# Fitting a nanobody to a HicA toxin

How does one binding surface accommodate aromatic rings, polar groups and charged side chains all at once? That is the problem posed by this site on a HicA family toxin, from a type II toxin-antitoxin system of Gammaproteobacteria. Its strands are rich in polar and charged residues, which need partners if they are to give up their water, while the neighboring helical and loop segments offer greasier surfaces.

The target sequence: MGFGRHRPLTYKEVTGVLRKLGFAFRNQEGSHEQWVNPGPPFRKVTVDKPKAPFHGDLIKWMSLQAGVTKKQFYKLLD

The starting nanobody (VHH): QLQLVESGGGLVQAGGSLRLSCTASGRTYDMGWFRQGPGKEREFVALISSNGRSTYYADSVKGRFTISRDNAKNTLYLQMNSLKSEDTAVYYCAAEDEPYYYPDPFKYWGKGTRVTVSS

Backbone model:
């Protein structure tokens, strides 16, 4: 049981939430994928697939890039 | 640290064309163009990947604007064709200096170059 109710997320789970938030895959350079929502406001989220399952600080950073709280990010998993 | 300088703005008649340039003082990754019209918030125009192979456009400019880059010259371009009065804005160059996680995807911004489209 990772960190209470904020367990590590798989690549599929993270990208699924990003799609619900209006992001789409636009570019990959090395292992880093760039997911874009043109907005307004414009937002771009970096997803490093080999670091899946994504834990703690990585989920927090991706949530901030996506314009939501970590709690909101997890709420969208269902 | 990274500096971006836009050029090429000016007055142009509707239906005309204009080419913007942006020179970066150092290495960049993803780059983009944004614009801010009178009384409006800054909005996304176009995005290009670090290697120049992927591009993405706002719906309002798709088919009329082309983003490109020359990495040997650290220069970003925006070719603007079939210009309309609603394209009147200050155009900003934006860049990242690394590919990793940041709260704001574009850390560096130029001072902008003004484009005015007369009818």
């Amino acid at each position: 049981m990772g960190f209470g109710r904020h367990r590590p997320l798989t690549y599929k789970e993270v990208t699924g939430v990003l799609r619900k938030l209006g992001f789409a895959f636009r570019n990959q350079e090395g292992s880093h994928e760039q997911w874009v929502n043109p907005g307004p406001p414009f937002r771009k989220v970096t997803v490093d697939k080999p670091k899946a399952p994504f834990h703690g600080d990585l989920i927090k950073w991706m949530s901030l890039q996506a314009g939501v709280t970590k709690k909101q990010f997890y709420k969208l998993l269902d | 640290q990274l500096q971006l300088v836009e050029s090429g703005g000016g007055l142009v008649q509707a239906g005309g064309s204009l080419r913007l340039s942006c020179t970066a003082s150092g290495r960049t990754y993803d780059m983009g163009w944004f614009r801010q019209g009178p009384g409006k918030e800054r909005e996304f125009v176009a995005l290009i990947s670090s290697n120049g192979r992927s591009t993405y456009y706002a719906d309002s400019v798709k088919g009329r604007f082309t983003i490109s880059r020359d990495n040997a010259k650290n220069t970003l371009y925006l070719q603007m064709n079939s210009l309309k009065s609603e394209d009147t804005a200050v155009y900003y160059c934006a860049a990242e200096d690394e590919p990793y996680y940041y709260p704001d995807p574009f850390k560096y911004w130029g001072k902008g170059t003004r484009v005015t489209v007369s009818s």

All structures and binding effects here are computational predictions, with no experimental measurements behind them. Residues are numbered sequentially along each chain, not by an antibody scheme.

In the starting model, binder Phe34, Phe44, Pro105 and Phe106 gather around target Phe42. Binder Asp30 and Glu96 pair with target Lys44, and binder Tyr101 lies against the target's helical Leu58, Trp61 and Met62. Each candidate makes one substitution in the parent, meaning the best design so far.

## Around the target's Phe42, Lys44 and Asn27

The first candidate, Pro105Gln, replaces a binder proline that rests against target Phe42 and Lys44. Predicted affinity decreases sharply, and the model no longer settles on a reliable complex. Proline restrains the backbone and offers a compact nonpolar ring, and a flexible, polar glutamine probably does neither job.

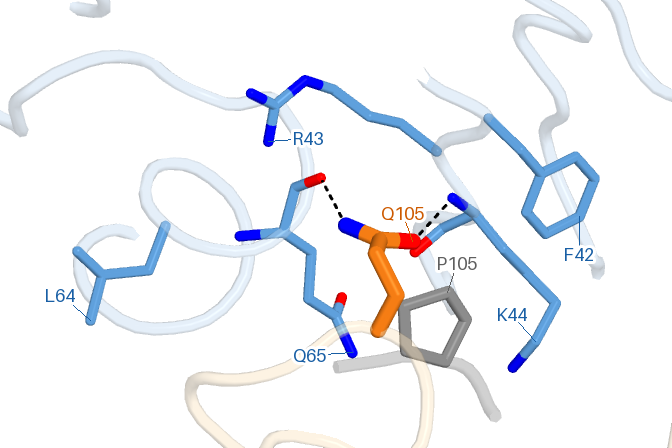
Pro105Gln with target Phe42, Lys44, Leu64 and Gln65; close-ups show the old side chain in gray, the new one in orange and target residues in blue. Throughout, dashed lines are the polar contacts of just the one model drawn; the description keeps to bonds found in a majority of the models.

Glu96Ala puts a methyl group where the binder has a salt bridge to target Lys44. The substitution is computed to be strongly unfavorable, leaving the binding geometry uncertain. The likely cost is the missing carboxylate, since a lysine at an interface generally benefits from an opposite charge nearby.

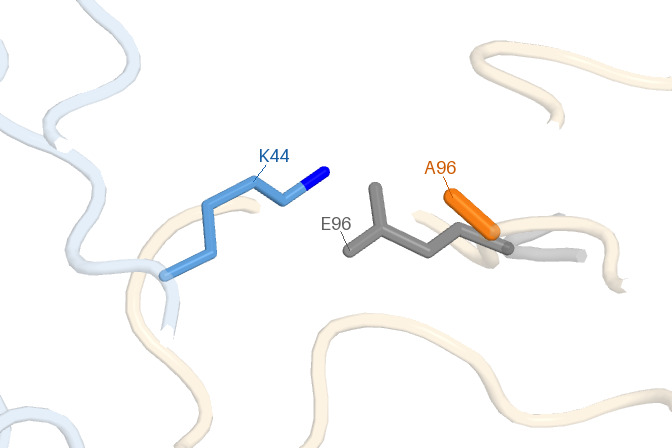
Glu96Ala beside target Lys44.

Pro105Tyr offers target Phe42 and Lys44 an aromatic ring in place of the proline they touch. Predicted affinity drops steeply, and no trustworthy placement emerges. Aromatic rings can pair well, but tyrosine may be too bulky here, and it gives up proline's hold on the backbone.

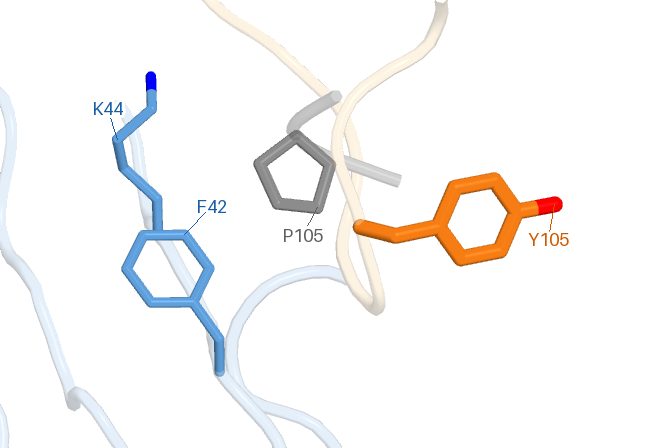
Pro105Tyr laid onto the parent's pose, with target Phe42 and Lys44.

In the binder's second antigen-binding loop, CDR2, Ser54Asp adds a negative charge at a position that contacts target Asn27. The result is a large decrease in predicted affinity. Without a dependable complex the cause is unclear, though stripping water from a carboxylate is one possible cost.

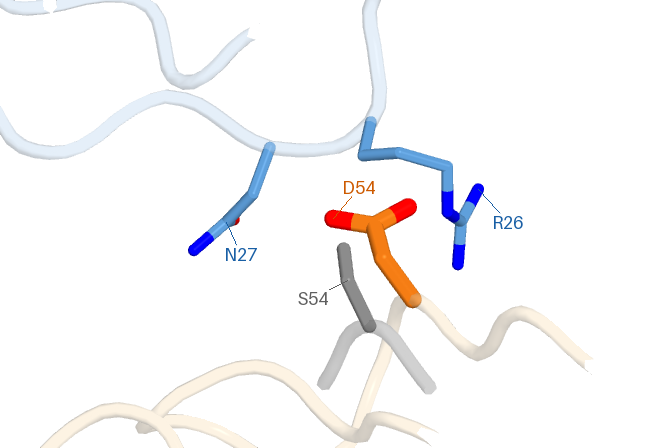
Ser54Asp near target Arg26 and Asn27.

Pro105Arg exchanges the proline against target Phe42 and Lys44 for a long, positively charged side chain. This is computed to be highly unfavorable, and the nanobody cannot be placed with confidence. Repulsion from the lysine could contribute, but neutral replacements also fare badly, so losing proline is the simpler explanation.

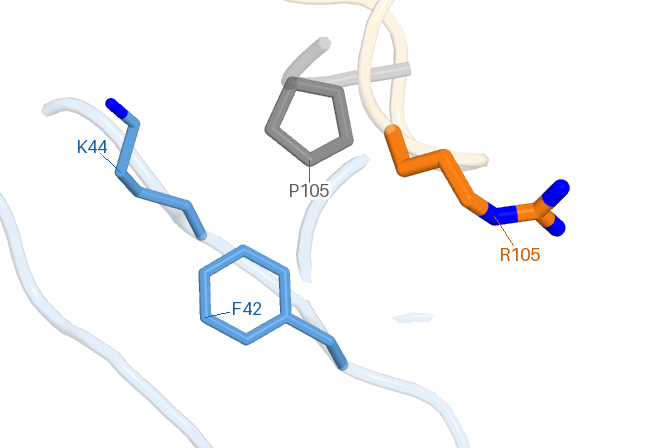
Pro105Arg alongside target Phe42 and Lys44.

## The framework facing the target's Val36

Binder Leu47, just ahead of CDR2, only grazes target Val36, and Leu47Tyr gives it a larger, aromatic side chain. Predicted affinity decreases. The complex is too uncertain to show new contacts, but the ring may crowd its neighbors.

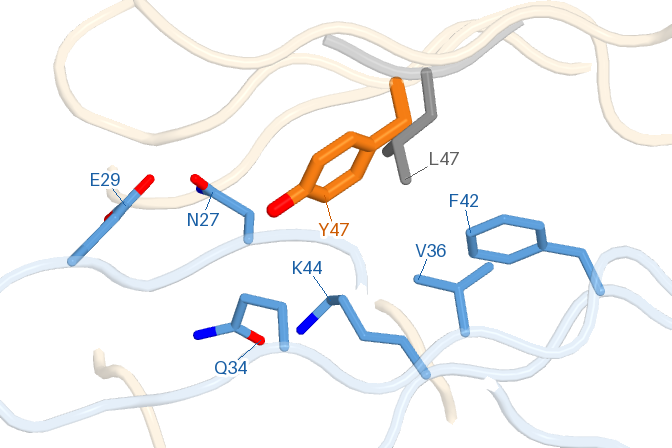
Leu47Tyr with nearby target residues, including Gln34, Val36 and Phe42.

Leu47Ala shrinks the same leucine at the edge of target Val36. Predicted affinity falls a long way, again without a well-defined complex. So faint a contact hardly explains this; leucine may instead support the binder's own surface. The starting design remains the parent.

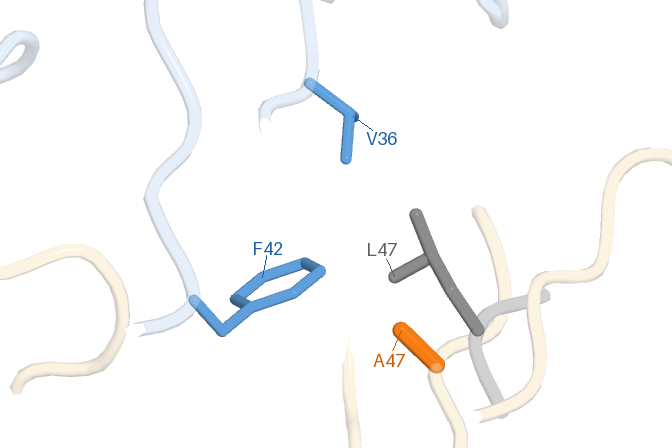
Leu47Ala opposite target Val36 and Phe42.

## CDR3 along the target's Lys44 and Thr46

Tyr100Gly removes a large side chain from the binder's third antigen-binding loop, CDR3, where it brushes target Thr46 and Gln65. Predicted affinity increases, and this candidate becomes the parent. The Gly100 backbone hydrogen-bonds to both of those target residues, and binder Pro105 gains a backbone hydrogen bond to target Lys44. Meanwhile, binder Asp30 loses its salt bridge to that lysine, and binder Ser54 leaves target Asn27. Glycine's small size and flexibility probably let the main chain settle closer to its partners.

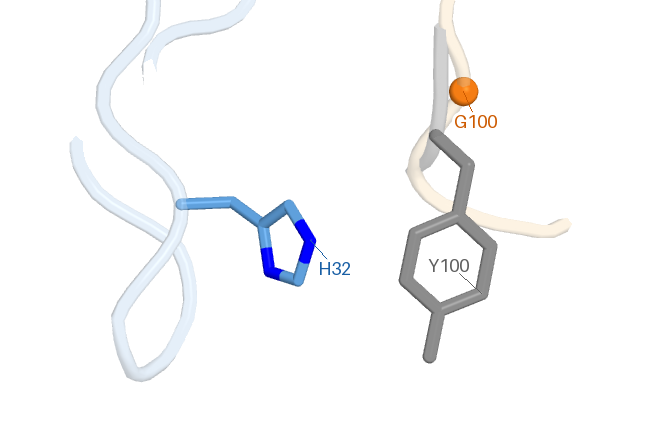
Tyr100Gly shown with target His32.

Glu96Asp shortens the binder acid paired with target Lys44 by one methylene group. The substitution is computed to be favorable and is carried forward with Gly100. The salt bridge persists, and binder Asp30 no longer sits close to the like-charged target Glu29. Taken with the alanine result, this suggests that the charge matters and that a shorter side chain holds it in a better position.

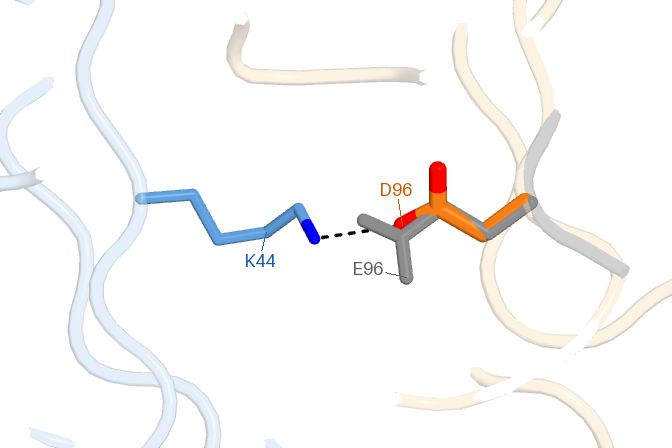
Glu96Asp next to target Lys44.

## From the target's Arg26 to its Pro38 and Phe42 loop

Binder Tyr56 lies across target Arg26, Val36 and Pro38. Tyr56Lys trades its ring for a flexible chain ending in a positive charge, and predicted affinity decreases. Lysine still reaches target Arg26 and Pro38 but misses Val36. Binder Leu47 now meets target Phe42, and binder Ser54 hydrogen-bonds to the backbone of target Arg26, yet these gains apparently cannot replace the ring's broad surface.

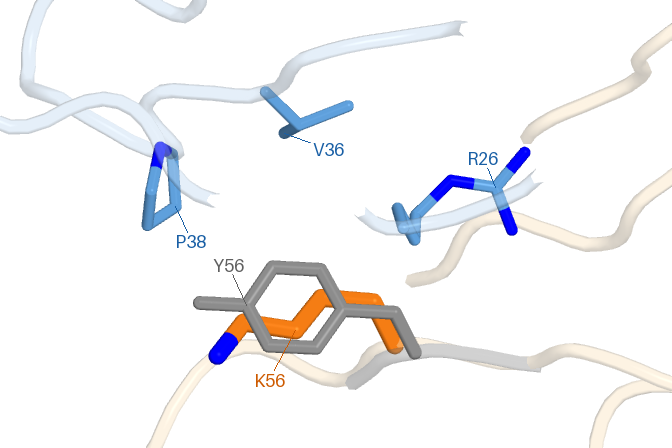
Tyr56Lys with target Arg26, Val36 and Pro38.

Pro105Leu puts another nonpolar residue in place of the proline, which in this parent touches target Phe42 and makes a backbone hydrogen bond to target Lys44. Predicted affinity decreases greatly, with no convincing bound arrangement. Hydrophobicity alone seems insufficient, which points again to proline's shape and backbone restraint.

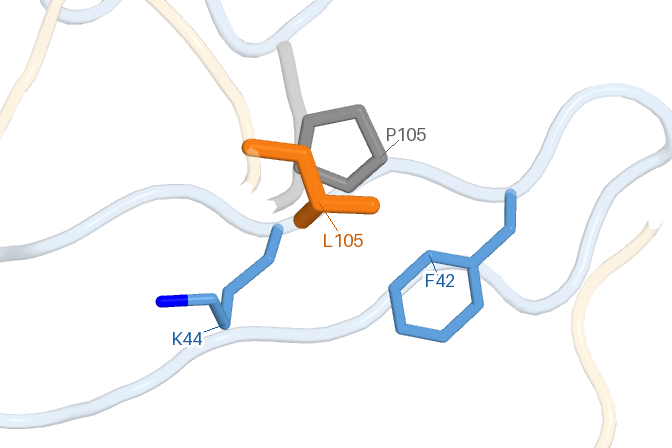
Pro105Leu beside target Phe42 and Lys44.

Tyr56Arg brings a flat guanidinium group to the tyrosine's site on target Arg26, Val36 and Pro38. It is computed to be strongly unfavorable. Arginine keeps contact with target Arg26 and Pro38, but sets its positive charge close to that of Arg26. Repulsion probably compounds the loss of the ring, even though binder Leu47 gains contact with target Val36 and Phe42, and binder Ser54 bonds to the target's Arg26 backbone.

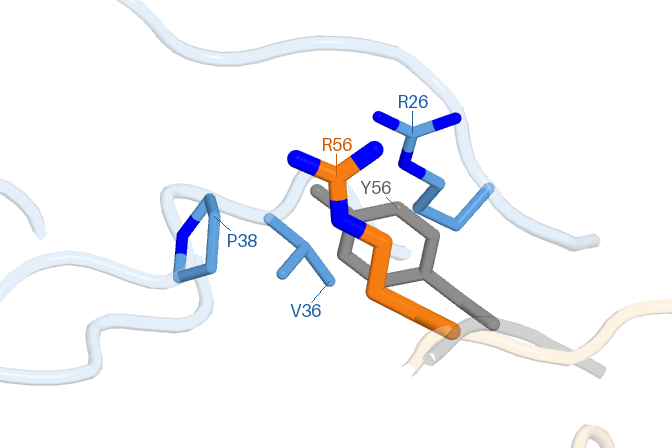
Tyr56Arg facing target Arg26, Val36 and Pro38.

Ser49Lys lengthens and charges a small binder residue that sits against target Asn27. Predicted affinity falls sharply, and the model gives no clear docking arrangement. Lysine may lack room here, or its charge may be unwelcome near target Arg26.

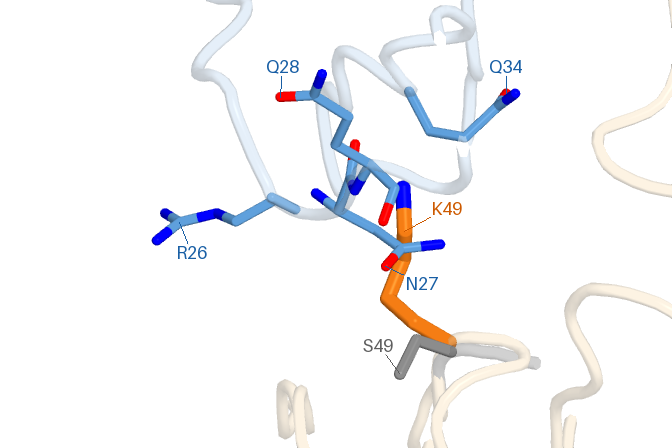
Ser49Lys overlaid on the parent's pose, with target Arg26, Asn27, Gln28 and Gln34.

## Between the target's Thr46 and its helical face

Gly100Asp adds an acidic side chain where the binder's backbone hydrogen-bonds to target Thr46 and Gln65. The substitution is computed to be unfavorable. Those bonds disappear, leaving only a glancing contact with Thr46. Since tyrosine also fails to make them, the loop conformation they require probably suits glycine better than a residue with a side chain.

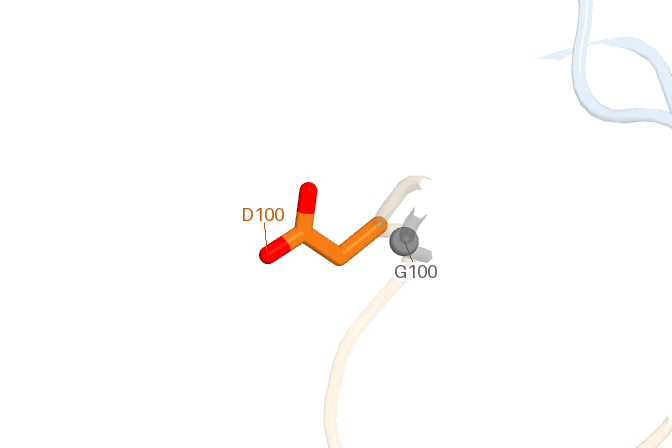
Gly100Asp in close-up, with no target residue near enough to be drawn.

Tyr101Asn swaps a small amide for the binder ring that covers target Thr46, Leu58, Trp61 and Met62. Predicted affinity is essentially unchanged, and the parent keeps its tyrosine. Asparagine gives up target Leu58 and Met62, but touches Trp61 and Gln65 and hydrogen-bonds to both Gln65 and the Thr46 backbone. The polar gains appear to balance the lost nonpolar packing.

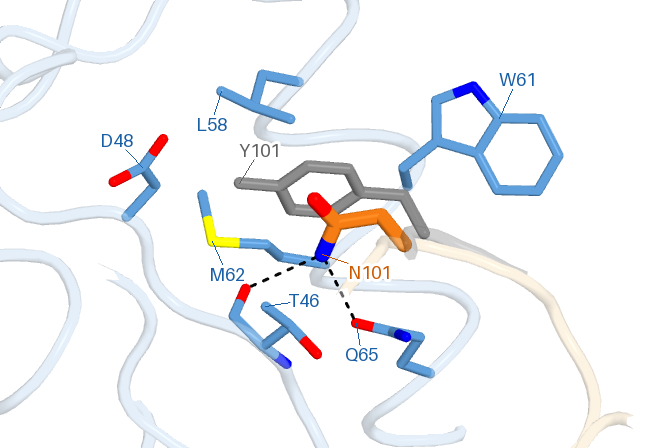
Tyr101Asn among target Thr46, Asp48, Leu58, Trp61, Met62 and Gln65.

## The target's strands around Arg26, Gln34 and Val36

Tyr56Glu places an acid where the binder's ring spans target Arg26, Val36 and Pro38. Predicted affinity decreases. Glutamate does form a salt bridge with Arg26, and binder Leu47 and Ser54 gain the same contacts as in the Tyr56Arg candidate, but the ring's packing is gone. A complementary charge seems to be worth less here than covering the patch.

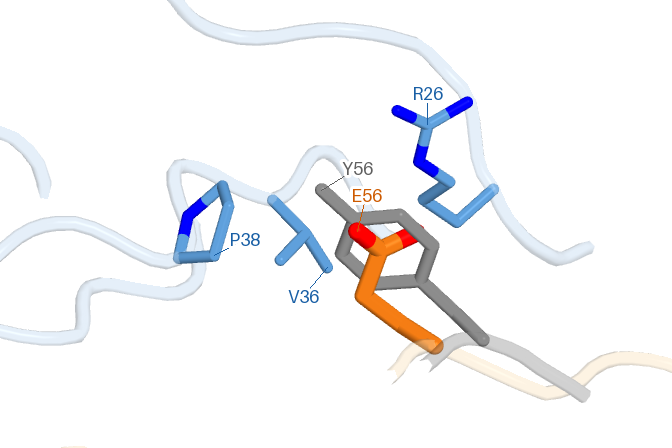
Tyr56Glu near target Arg26, Val36 and Pro38.

Tyr56Trp enlarges the aromatic side chain on that same patch. This is computed to be unfavorable, although tryptophan still touches target Arg26, Val36 and Pro38. The contacts do not explain the difference; tyrosine's particular size and shape may simply fit better.

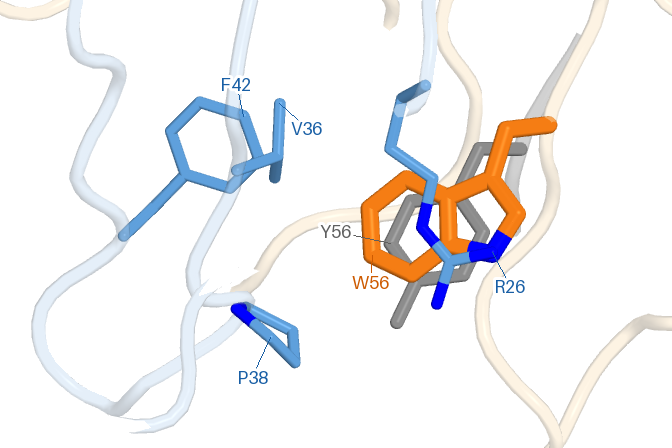
Tyr56Trp with target Arg26, Val36, Pro38 and Phe42.

Asp30Leu puts a nonpolar side chain into the binder's first antigen-binding loop, where aspartate now only skims target Asn27, Gln34 and Lys44. Predicted affinity increases, and Leu30 joins Asp96 and Gly100 in the parent. Leucine fits against each of those target residues. Elsewhere, binder Pro103 gains contact with target Leu64, while binder Ser49 loses target Asn27. Even polar side chains have hydrocarbon stems, and leucine probably uses that surface better than an aspartate with no salt bridge.

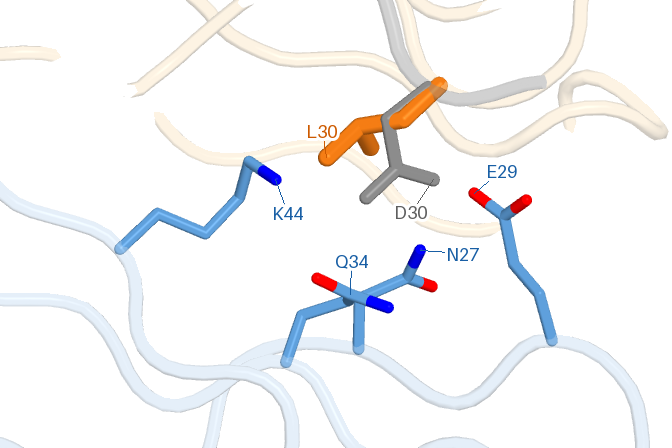
Asp30Leu among target Asn27, Glu29, Gln34 and Lys44.

Leu47Val shortens the binder's framework leucine, which lightly touches target Val36 and Phe42. Predicted affinity decreases, so leucine stays. Valine does rest against target Phe42, binder Arg27 gains a salt bridge with target Glu29, and binder Ser50 hydrogen-bonds to target Asn27. These gains leave the outcome unexplained, though the tyrosine and alanine results also suggest that leucine's shape suits this spot.

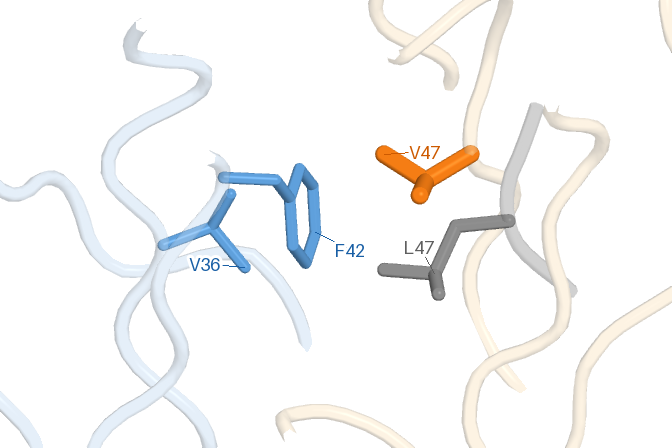
Leu47Val beside target Val36 and Phe42.

## The whole interface

The best design combines Asp30Leu, Glu96Asp and Tyr100Gly. Its predicted affinity is far higher than that of the starting nanobody, and its interface is modelled with moderate confidence.

Its sequence: QLQLVESGGGLVQAGGSLRLSCTASGRTYLMGWFRQGPGKEREFVALISSNGRSTYYADSVKGRFTISRDNAKNTLYLQMNSLKSEDTAVYYCAADDEPGYYPDPFKYWGKGTRVTVSS

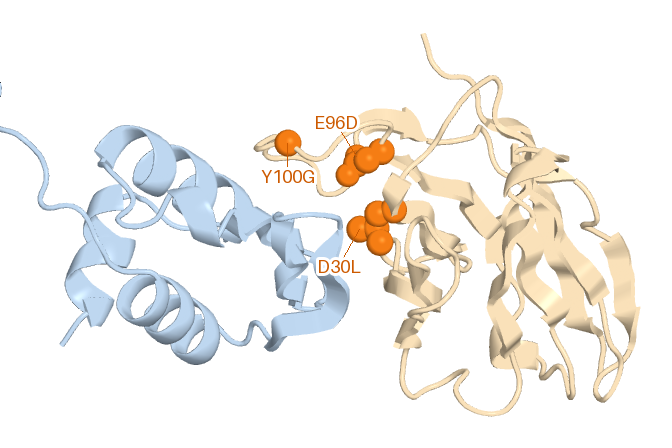
The final complex, with the target in pale blue, the binder in pale orange and the side chains that differ from the start as orange spheres.

Along the target's strands, the predictions favor a short acid at binder position 96 to pair with target Lys44, and a nonpolar leucine at position 30 against target Asn27, Gln34 and Lys44. They favor glycine at binder position 100, whose backbone reaches target Thr46 and Gln65. Over the helical face there is some freedom, since binder position 101 does about equally well with tyrosine's packing or asparagine's hydrogen bonds.

Around target Phe42, the models favor keeping binder Pro105. Binder Phe34, Phe44 and Phe106 complete that cluster, though no candidate varies them. Tyrosine is the preferred residue at binder position 56, over target Arg26 and Pro38, and leucine is preferred at position 47 despite its sparse contacts.

The predictions argue against replacing binder Pro105, resizing Leu47, putting a charge or a larger ring at position 56, and exchanging the small serines at 49 and 54 for lysine and aspartate, respectively. Overall, they favor a binder that keeps its charge pair with target Lys44 and improves the fit around it through backbone hydrogen bonds and nonpolar packing.